# Antibody replacements against a halobacterial output domain

The target is Halobacterial output domain-containing protein.

Target sequence (residues unprefixed): MDSYDCTATLEWWANPSMCLGSFRVTLTVSMLSDGRRRIAAPRSPMSEPERERLDLLLRLDPVCSLRFEDDSTVLVHVNAEDADGRLVLSPCESAAP

Starting antibody Fv (heavy chain H:, light chain L:, each numbered sequentially): VH: QVQLVQSGAEVKKPGSSVKVSCKASGYSFTKSNISWVRQAPGQGLEYLGLIRINVDKYNYNEKFKGRVTITADKSTSTAYMELSSLRSEDTAVYYCARGPDGFDRRGYFFDVWGQGTMVTVSS VL: DVVMTQSPLSLPVTLGQPASISCRSSQSVQNIFGKNPLYWFQQRPGQSPRRLIYEASNRDSGVPDRFSGSGSGTDFTLKISRVEAEDVGVYYCMQKIKFPRTFGQGTKLEIK

Predicted structure:
Amino acid sequence: MDSYDCTATLEWWANPSMCLGSFRVTLTVSMLSDGRRRIAAPRSPMSEPERERLDLLLRLDPVCSLRFEDDSTVLVHVNAEDADGRLVLSPCESAAP
Amino acid sequence: QVQLVQSGAEVKKPGSSVKVSCKASGYSFTKSNISWVRQAPGQGLEYLGLIRINVDKYNYNEKFKGRVTITADKSTSTAYMELSSLRSEDTAVYYCARGPDGFDRRGYFFDVWGQGTMVTVSS
Amino acid sequence: DVVMTQSPLSLPVTLGQPASISCRSSQSVQNIFGKNPLYWFQQRPGQSPRRLIYEASNRDSGVPDRFSGSGSGTDFTLKISRVEAEDVGVYYCMQKIKFPRTFGQGTKLEIK
């Protein structure tokens, strides 16, 4: 299988106890030829206020937490792709807020 | 040349605090993080926490129960680690090490370490 | 916390012979991107740690090609194809999948 979808929540935390943004996303996970994975989420399902708030938070800090249905989390770096209107997620070096 | 230079050795009494400095040069300090790691004599490495300098966000190893504080001064490119309520078990060499903020496109997570600062806690 | 277990803890090796150090994690180190943020550090006597291997298998610039890293998930190995006198020191693995970052206990490599 070359790609699959899963649901997650993209969370922007100001500190360990204060989440200032919470955005449900559908992730597309694509297997690349070199064994790496590309993970992206469409922005089009978001409302205009949601997109504006996410853009504001990402300008402050592009590092977010992804929360999955089993309540597990992982840190990601969020990038914007202008041409496709999709968010591209990258491995995160930094610890959570 | 990329460099992290730490403050000198310290001798402290139990119950006091110590603040160790780590001055960075040769790279973009504000677009990075600084982690602190310690090593008791003859022992392994133990991670204390980090600060993400650009956004002023930090995270601490809970083992230290609020005794550790990590800060940075962007104007002097210097990070600090303060450990309070010192015990004899806190006797160790304390290291700073750099990492990238966010995605490590340059592969520089823990590629540069400070020289270490010996902190001795004794009465 | 993710527990990192190294073996052996003491590794006496004859000059010119191979050495192999195992690192096992209490949970998978593989992230959602398919990478393994597992690192190897060398600490020579009296010195700061030096990064040797990043992301399980990538050798740092200036690290001799006799050093190699391999493994994925929970099991990782650092190999030295022919041990030299300058390789004496303690070797640590470290995971960067979860906070806090945790190190293995260390493997002391000695010539003999």

Every structure and binding verdict here comes from computation, not experiment.

## H:V55→H and H:K57→L

H:V55 rests against D61, while H:K57 forms a salt bridge with D61, hydrogen-bonds to the W13 backbone and touches P97. What do histidine and leucine do here?

Prediction: The mutant ranks far worse than the start and has no reliable pose. Leucine can make neither of lysine's polar bonds, a plausible cause, though histidine may contribute.

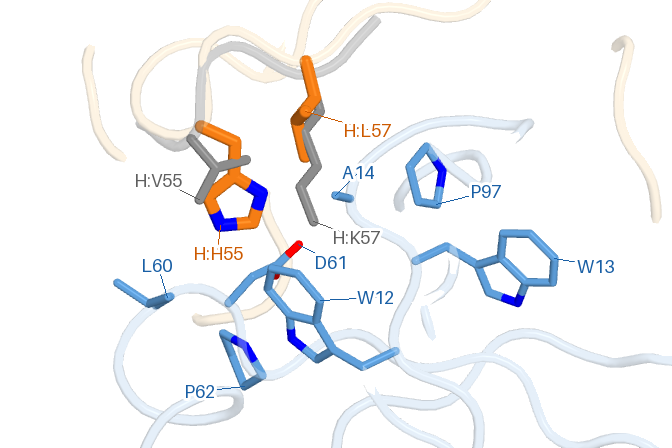
H:V55→H and H:K57→L overlaid on the earlier pose near W13, D61 and P97, with old side chains gray, new ones orange and target residues blue. Dashes in these pictures mark polar contacts in a single prediction; the description keeps to bonds found in a majority of the models.

## L:G34→W and L:K96→I

L:G34 grazes R37, and L:K96 pairs its charge with E93. How do two hydrophobic replacements fare?

Prediction: They are predicted to boost binding, and this mutant becomes the working design. Both new residues only brush the target, and the salt bridge disappears. The benefit may be indirect, since H:R52 gains a hydrogen bond to the A96 backbone.

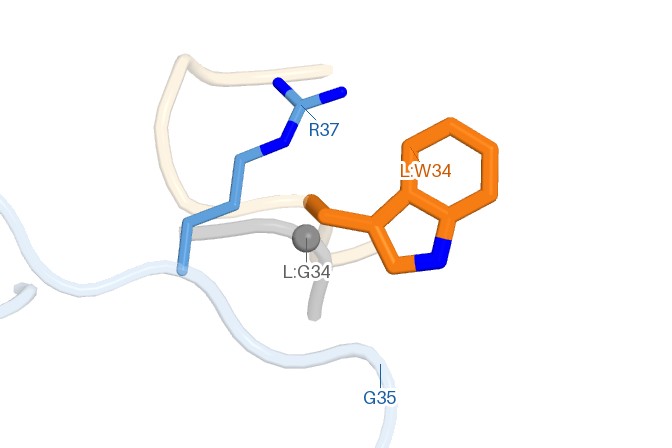
L:G34→W beside target G35 and R37.

## H:G102→V

In CDR-H3, H:G102 shares a backbone hydrogen bond with E93. Is there room for valine?

Prediction: The replacement is predicted to be harmless but brings no gain, so glycine stays. Valine packs against H77, perhaps offsetting the lost bond.

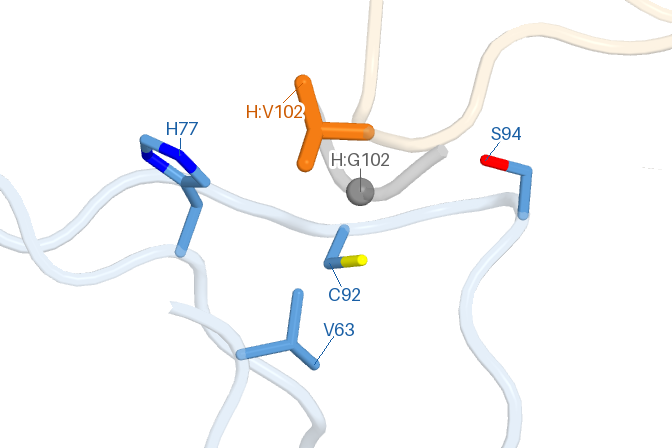
H:G102→V among V63, H77 and S94.

## H:N33→L and L:I96→R

H:N33 lightly touches S94, as L:I96 does E93. What follows from leucine and arginine?

Prediction: Predicted affinity is much lower, although leucine meets S94 and arginine forms a salt bridge with E93. H:R52 and H:N59 lose their backbone bonds to A96 and A95, which may outweigh those gains.

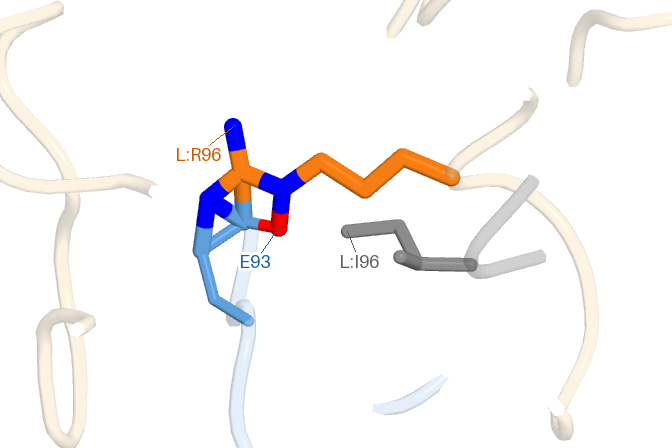
L:I96→R next to E93.

## H:F103→N and L:I96→H

The H:F103 ring lies against H77, S90 and P91, while L:I96 skims E93. Can polar side chains serve instead?

Prediction: This pair is far inferior by the score, and its placement is uncertain. Losing the ring's broad packing seems the likelier cause, but neither replacement is tested alone.

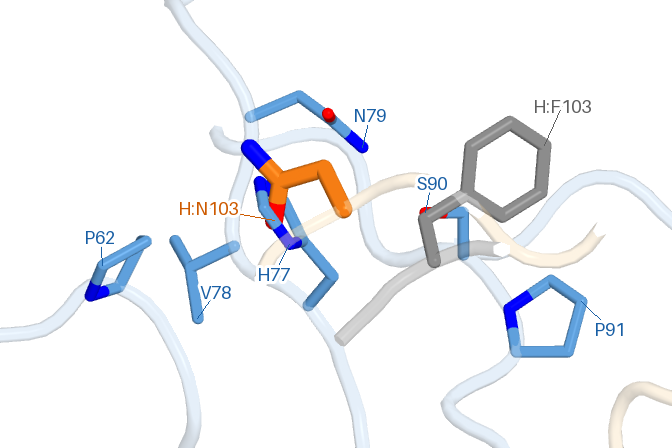
H:F103→N overlaid on the earlier pose near H77, S90 and P91.

## H:N33→S

H:N33, in CDR-H1, makes only glancing contact with S94. What if it shrinks to serine?

Prediction: The mutant ranks better and becomes the working design. Serine has no lasting target contact, but H:L50 now reaches S94 and A96, and the H:F103 backbone hydrogen-bonds to H77. A smaller residue may let these neighbors settle closer.

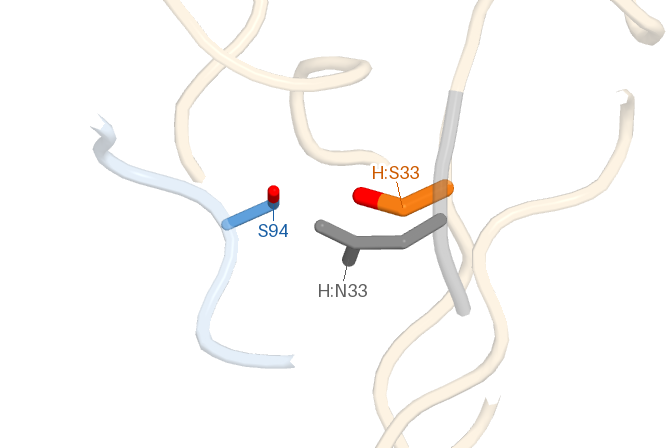
H:N33→S near S94.

## H:L50→I, H:K57→N and L:F99→T

H:L50 lines S94 through A96, H:K57 bonds with W13, D61 and P97, and L:F99 leans on A95. What happens when all three change?

Prediction: Together they are predicted to diminish binding sharply, and no dependable pose emerges. Asparagine lacks lysine's reach and charge, and the other replacements may loosen the packing around A95.

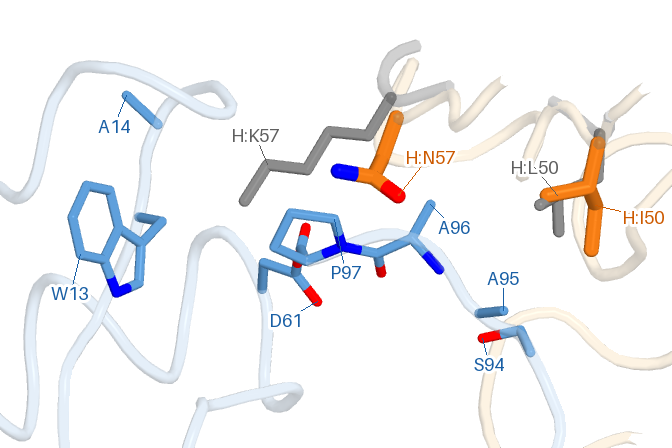
H:K57→N and H:L50→I overlaid on the earlier pose near W13, D61 and A95.

## H:K57→V and H:F103→S

H:K57 pairs with D61, and H:F103 covers H77, S90 and P91. How do smaller residues compare?

Prediction: They rank far worse, leaving the pose unresolved. Removing a charge and a ring probably weakens two separate anchors.

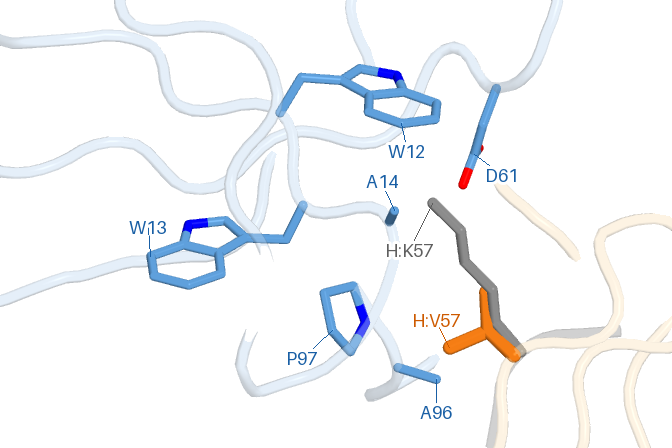
H:K57→V overlaid on the earlier pose near W13, D61 and P97.

## L:F33→Y

L:F33, in CDR-L1, nestles among I39, V76, L89, S90 and P91. Does an added hydroxyl matter?

Prediction: Tyrosine is predicted to be very harmful, with no trustworthy pose. This largely nonpolar pocket may offer the hydroxyl no suitable hydrogen-bond partner.

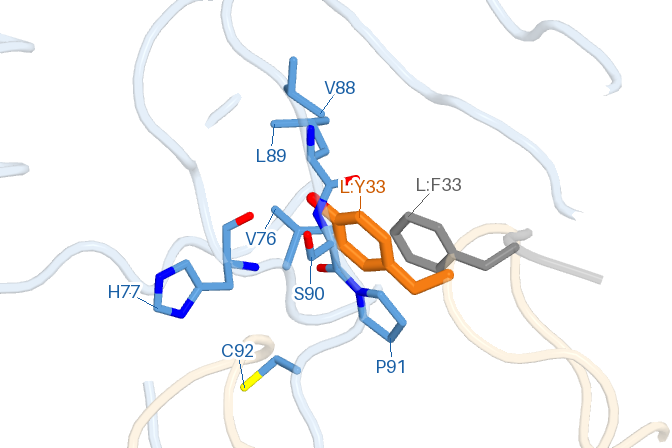
L:F33→Y overlaid on the earlier pose near V76, L89 and P91.

## H:G102→P and L:R101→K

The H:G102 backbone hydrogen-bonds to E93 and S94, and L:R101 to the E93 backbone. What do proline and lysine bring?

Prediction: The mutant is markedly inferior by the score. The pose shifts, proline meets V63 and H77, and lysine finds no stable partner. Since valine is tolerated at H:102, proline's rigidity or the loss of arginine seems likelier to blame than added bulk.

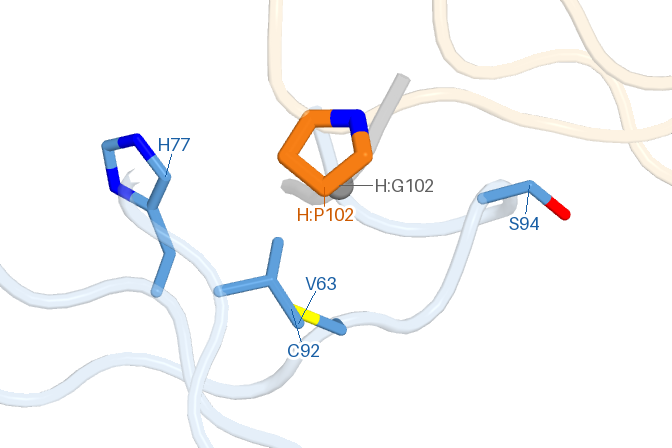
H:G102→P among V63, H77 and S94.

## H:K57→W

Besides pairing with D61, H:K57 bonds to the W13 and P97 backbones and touches A14. Can tryptophan take its place?

Prediction: Predicted affinity is far lower, and the complex cannot be modelled with confidence. This lone replacement suggests that the site favors a slender, positive side chain.

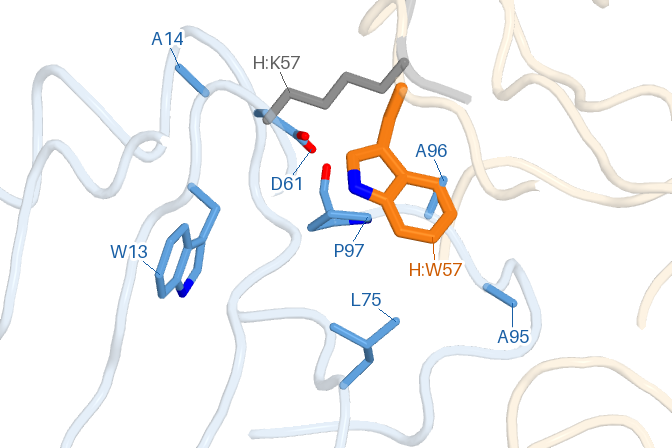
H:K57→W overlaid on the earlier pose near W13, A14 and D61.

## H:V55→K

H:V55, in CDR-H2, sits against acidic D61. What does a positive charge do there?

Prediction: Lysine ranks far worse. It touches D61 without forming a salt bridge, while H:R52 loses its bonds to the A96 and P97 backbones. With H:R52 and H:K57 already serving D61, another cation may disturb the arrangement.

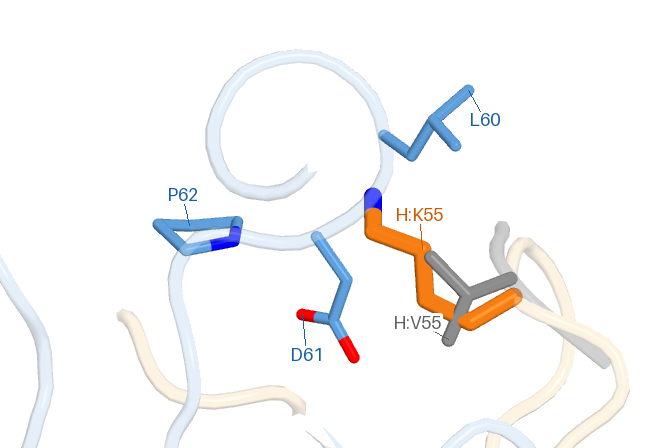
H:V55→K beside L60, D61 and P62.

## L:F99→L

L:F99, in CDR-L3, presses against A95. How does leucine compare?

Prediction: It is predicted to diminish binding greatly. Leucine scarcely reaches A95, and H:R52 and H:N59 lose hydrogen bonds to P97 and A95. The larger ring may hold this target segment in position.

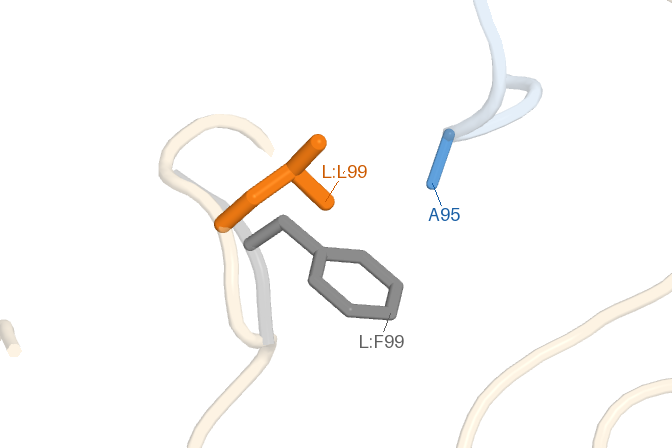
L:F99→L next to A95.

## H:R52→S and H:G102→S

H:R52 forms a salt bridge with D61, touches V63 and S94, and bonds to A96 and P97. H:G102 bonds to E93 and S94. What if both become serine?

Prediction: The pair is predicted to be highly harmful and yields no convincing pose. Serine is too short to span arginine's partners, which probably matters, though the two effects cannot be separated.

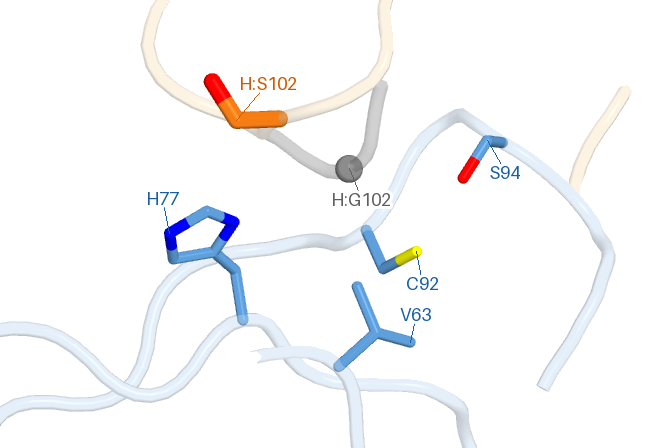
H:G102→S overlaid on the earlier pose near V63, H77 and S94.

## H:N59→M, L:F33→W and L:F99→I

H:N59 bonds to the A95 backbone, L:F33 fills the pocket around V76 and L89, and L:F99 contacts A95. How does this triple replacement rank?

Prediction: It ranks far worse. Tryptophan keeps the pocket contacts and adds V74, but methionine moves to P16 and P97, and isoleucine to P97. Releasing A95 may be costly, as the L:F99→L mutant also suggests.

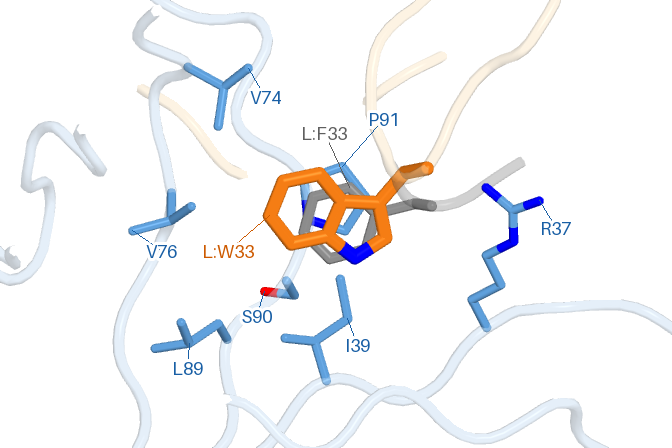
L:F33→W among I39, V74, V76 and L89.

## L:W34→G, L:K35→T and L:I96→R

In the working design, L:W34 lies against R37, L:K35 against P91 and L:I96 against E93. What comes of trimming the first two and charging the third?

Prediction: Predicted affinity is higher, making this the working design. Glycine brushes target G35, R36 and R37, threonine rests on R36, and arginine grazes E93 and S94. L:F33 regains a backbone hydrogen bond with R37, so a slimmer, less positive CDR-L1 may suit this arginine-bearing strand. No single replacement can take the credit.

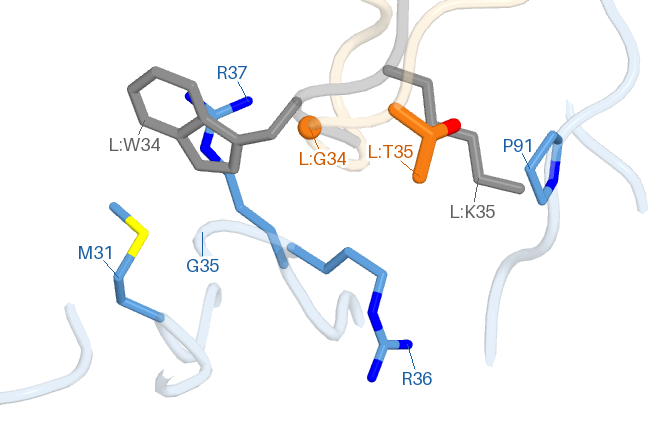
L:W34→G and L:K35→T near R36, R37 and P91.

## H:V55→D

H:V55 still contacts D61. How does aspartate fare there?

Prediction: It is far inferior by the score, with no credible pose, so valine stays. Repulsion from D61 is plausible, and the lysine result suggests that neither charge suits this position.

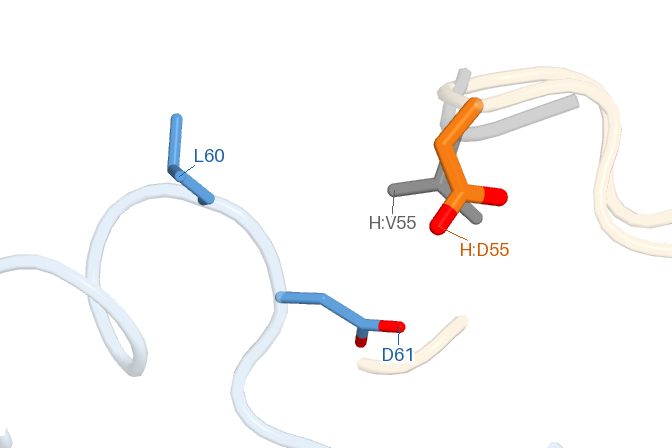
H:V55→D overlaid on the earlier pose beside L60 and D61.

## What does this target want from a binder?

The best design carries H:N33→S, L:K35→T and L:K96→R. It ranks far better than the start, and its interface is confidently predicted.

Final sequence: VH: QVQLVQSGAEVKKPGSSVKVSCKASGYSFTKSSISWVRQAPGQGLEYLGLIRINVDKYNYNEKFKGRVTITADKSTSTAYMELSSLRSEDTAVYYCARGPDGFDRRGYFFDVWGQGTMVTVSS VL: DVVMTQSPLSLPVTLGQPASISCRSSQSVQNIFGTNPLYWFQQRPGQSPRRLIYEASNRDSGVPDRFSGSGSGTDFTLKISRVEAEDVGVYYCMQRIKFPRTFGQGTKLEIK

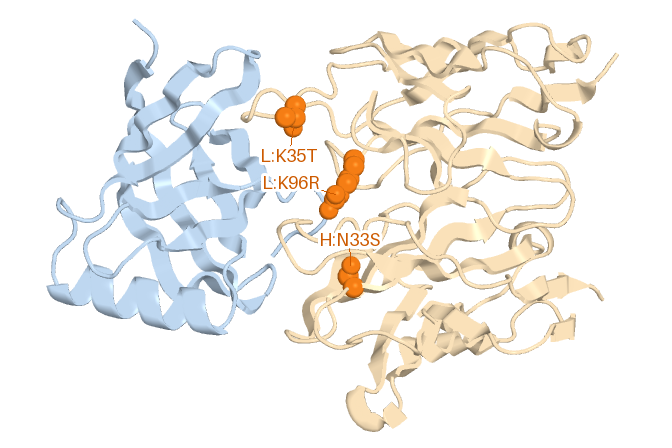
The final complex, with the target pale blue, the binder pale orange and side chains that differ from the start as orange spheres.

The predictions favor long, positive side chains at H:52 and H:57 to pair with D61, with uncharged valine beside them at H:55. They favor phenylalanine at L:33, in the pocket lined by I39, V76 and L89, and at H:103, against H77, S90 and P91. Phenylalanine at L:99 and probably arginine at L:101 are also worth keeping.

Around these anchors, small residues are preferred: serine at H:33 and, as tested together with L:R96, glycine at L:34 and threonine at L:35. The predictions argue against a charge at H:55, a hydroxyl on the L:F33 ring, and removing the anchoring charges or rings. A salt bridge from L:96 to E93 appears dispensable.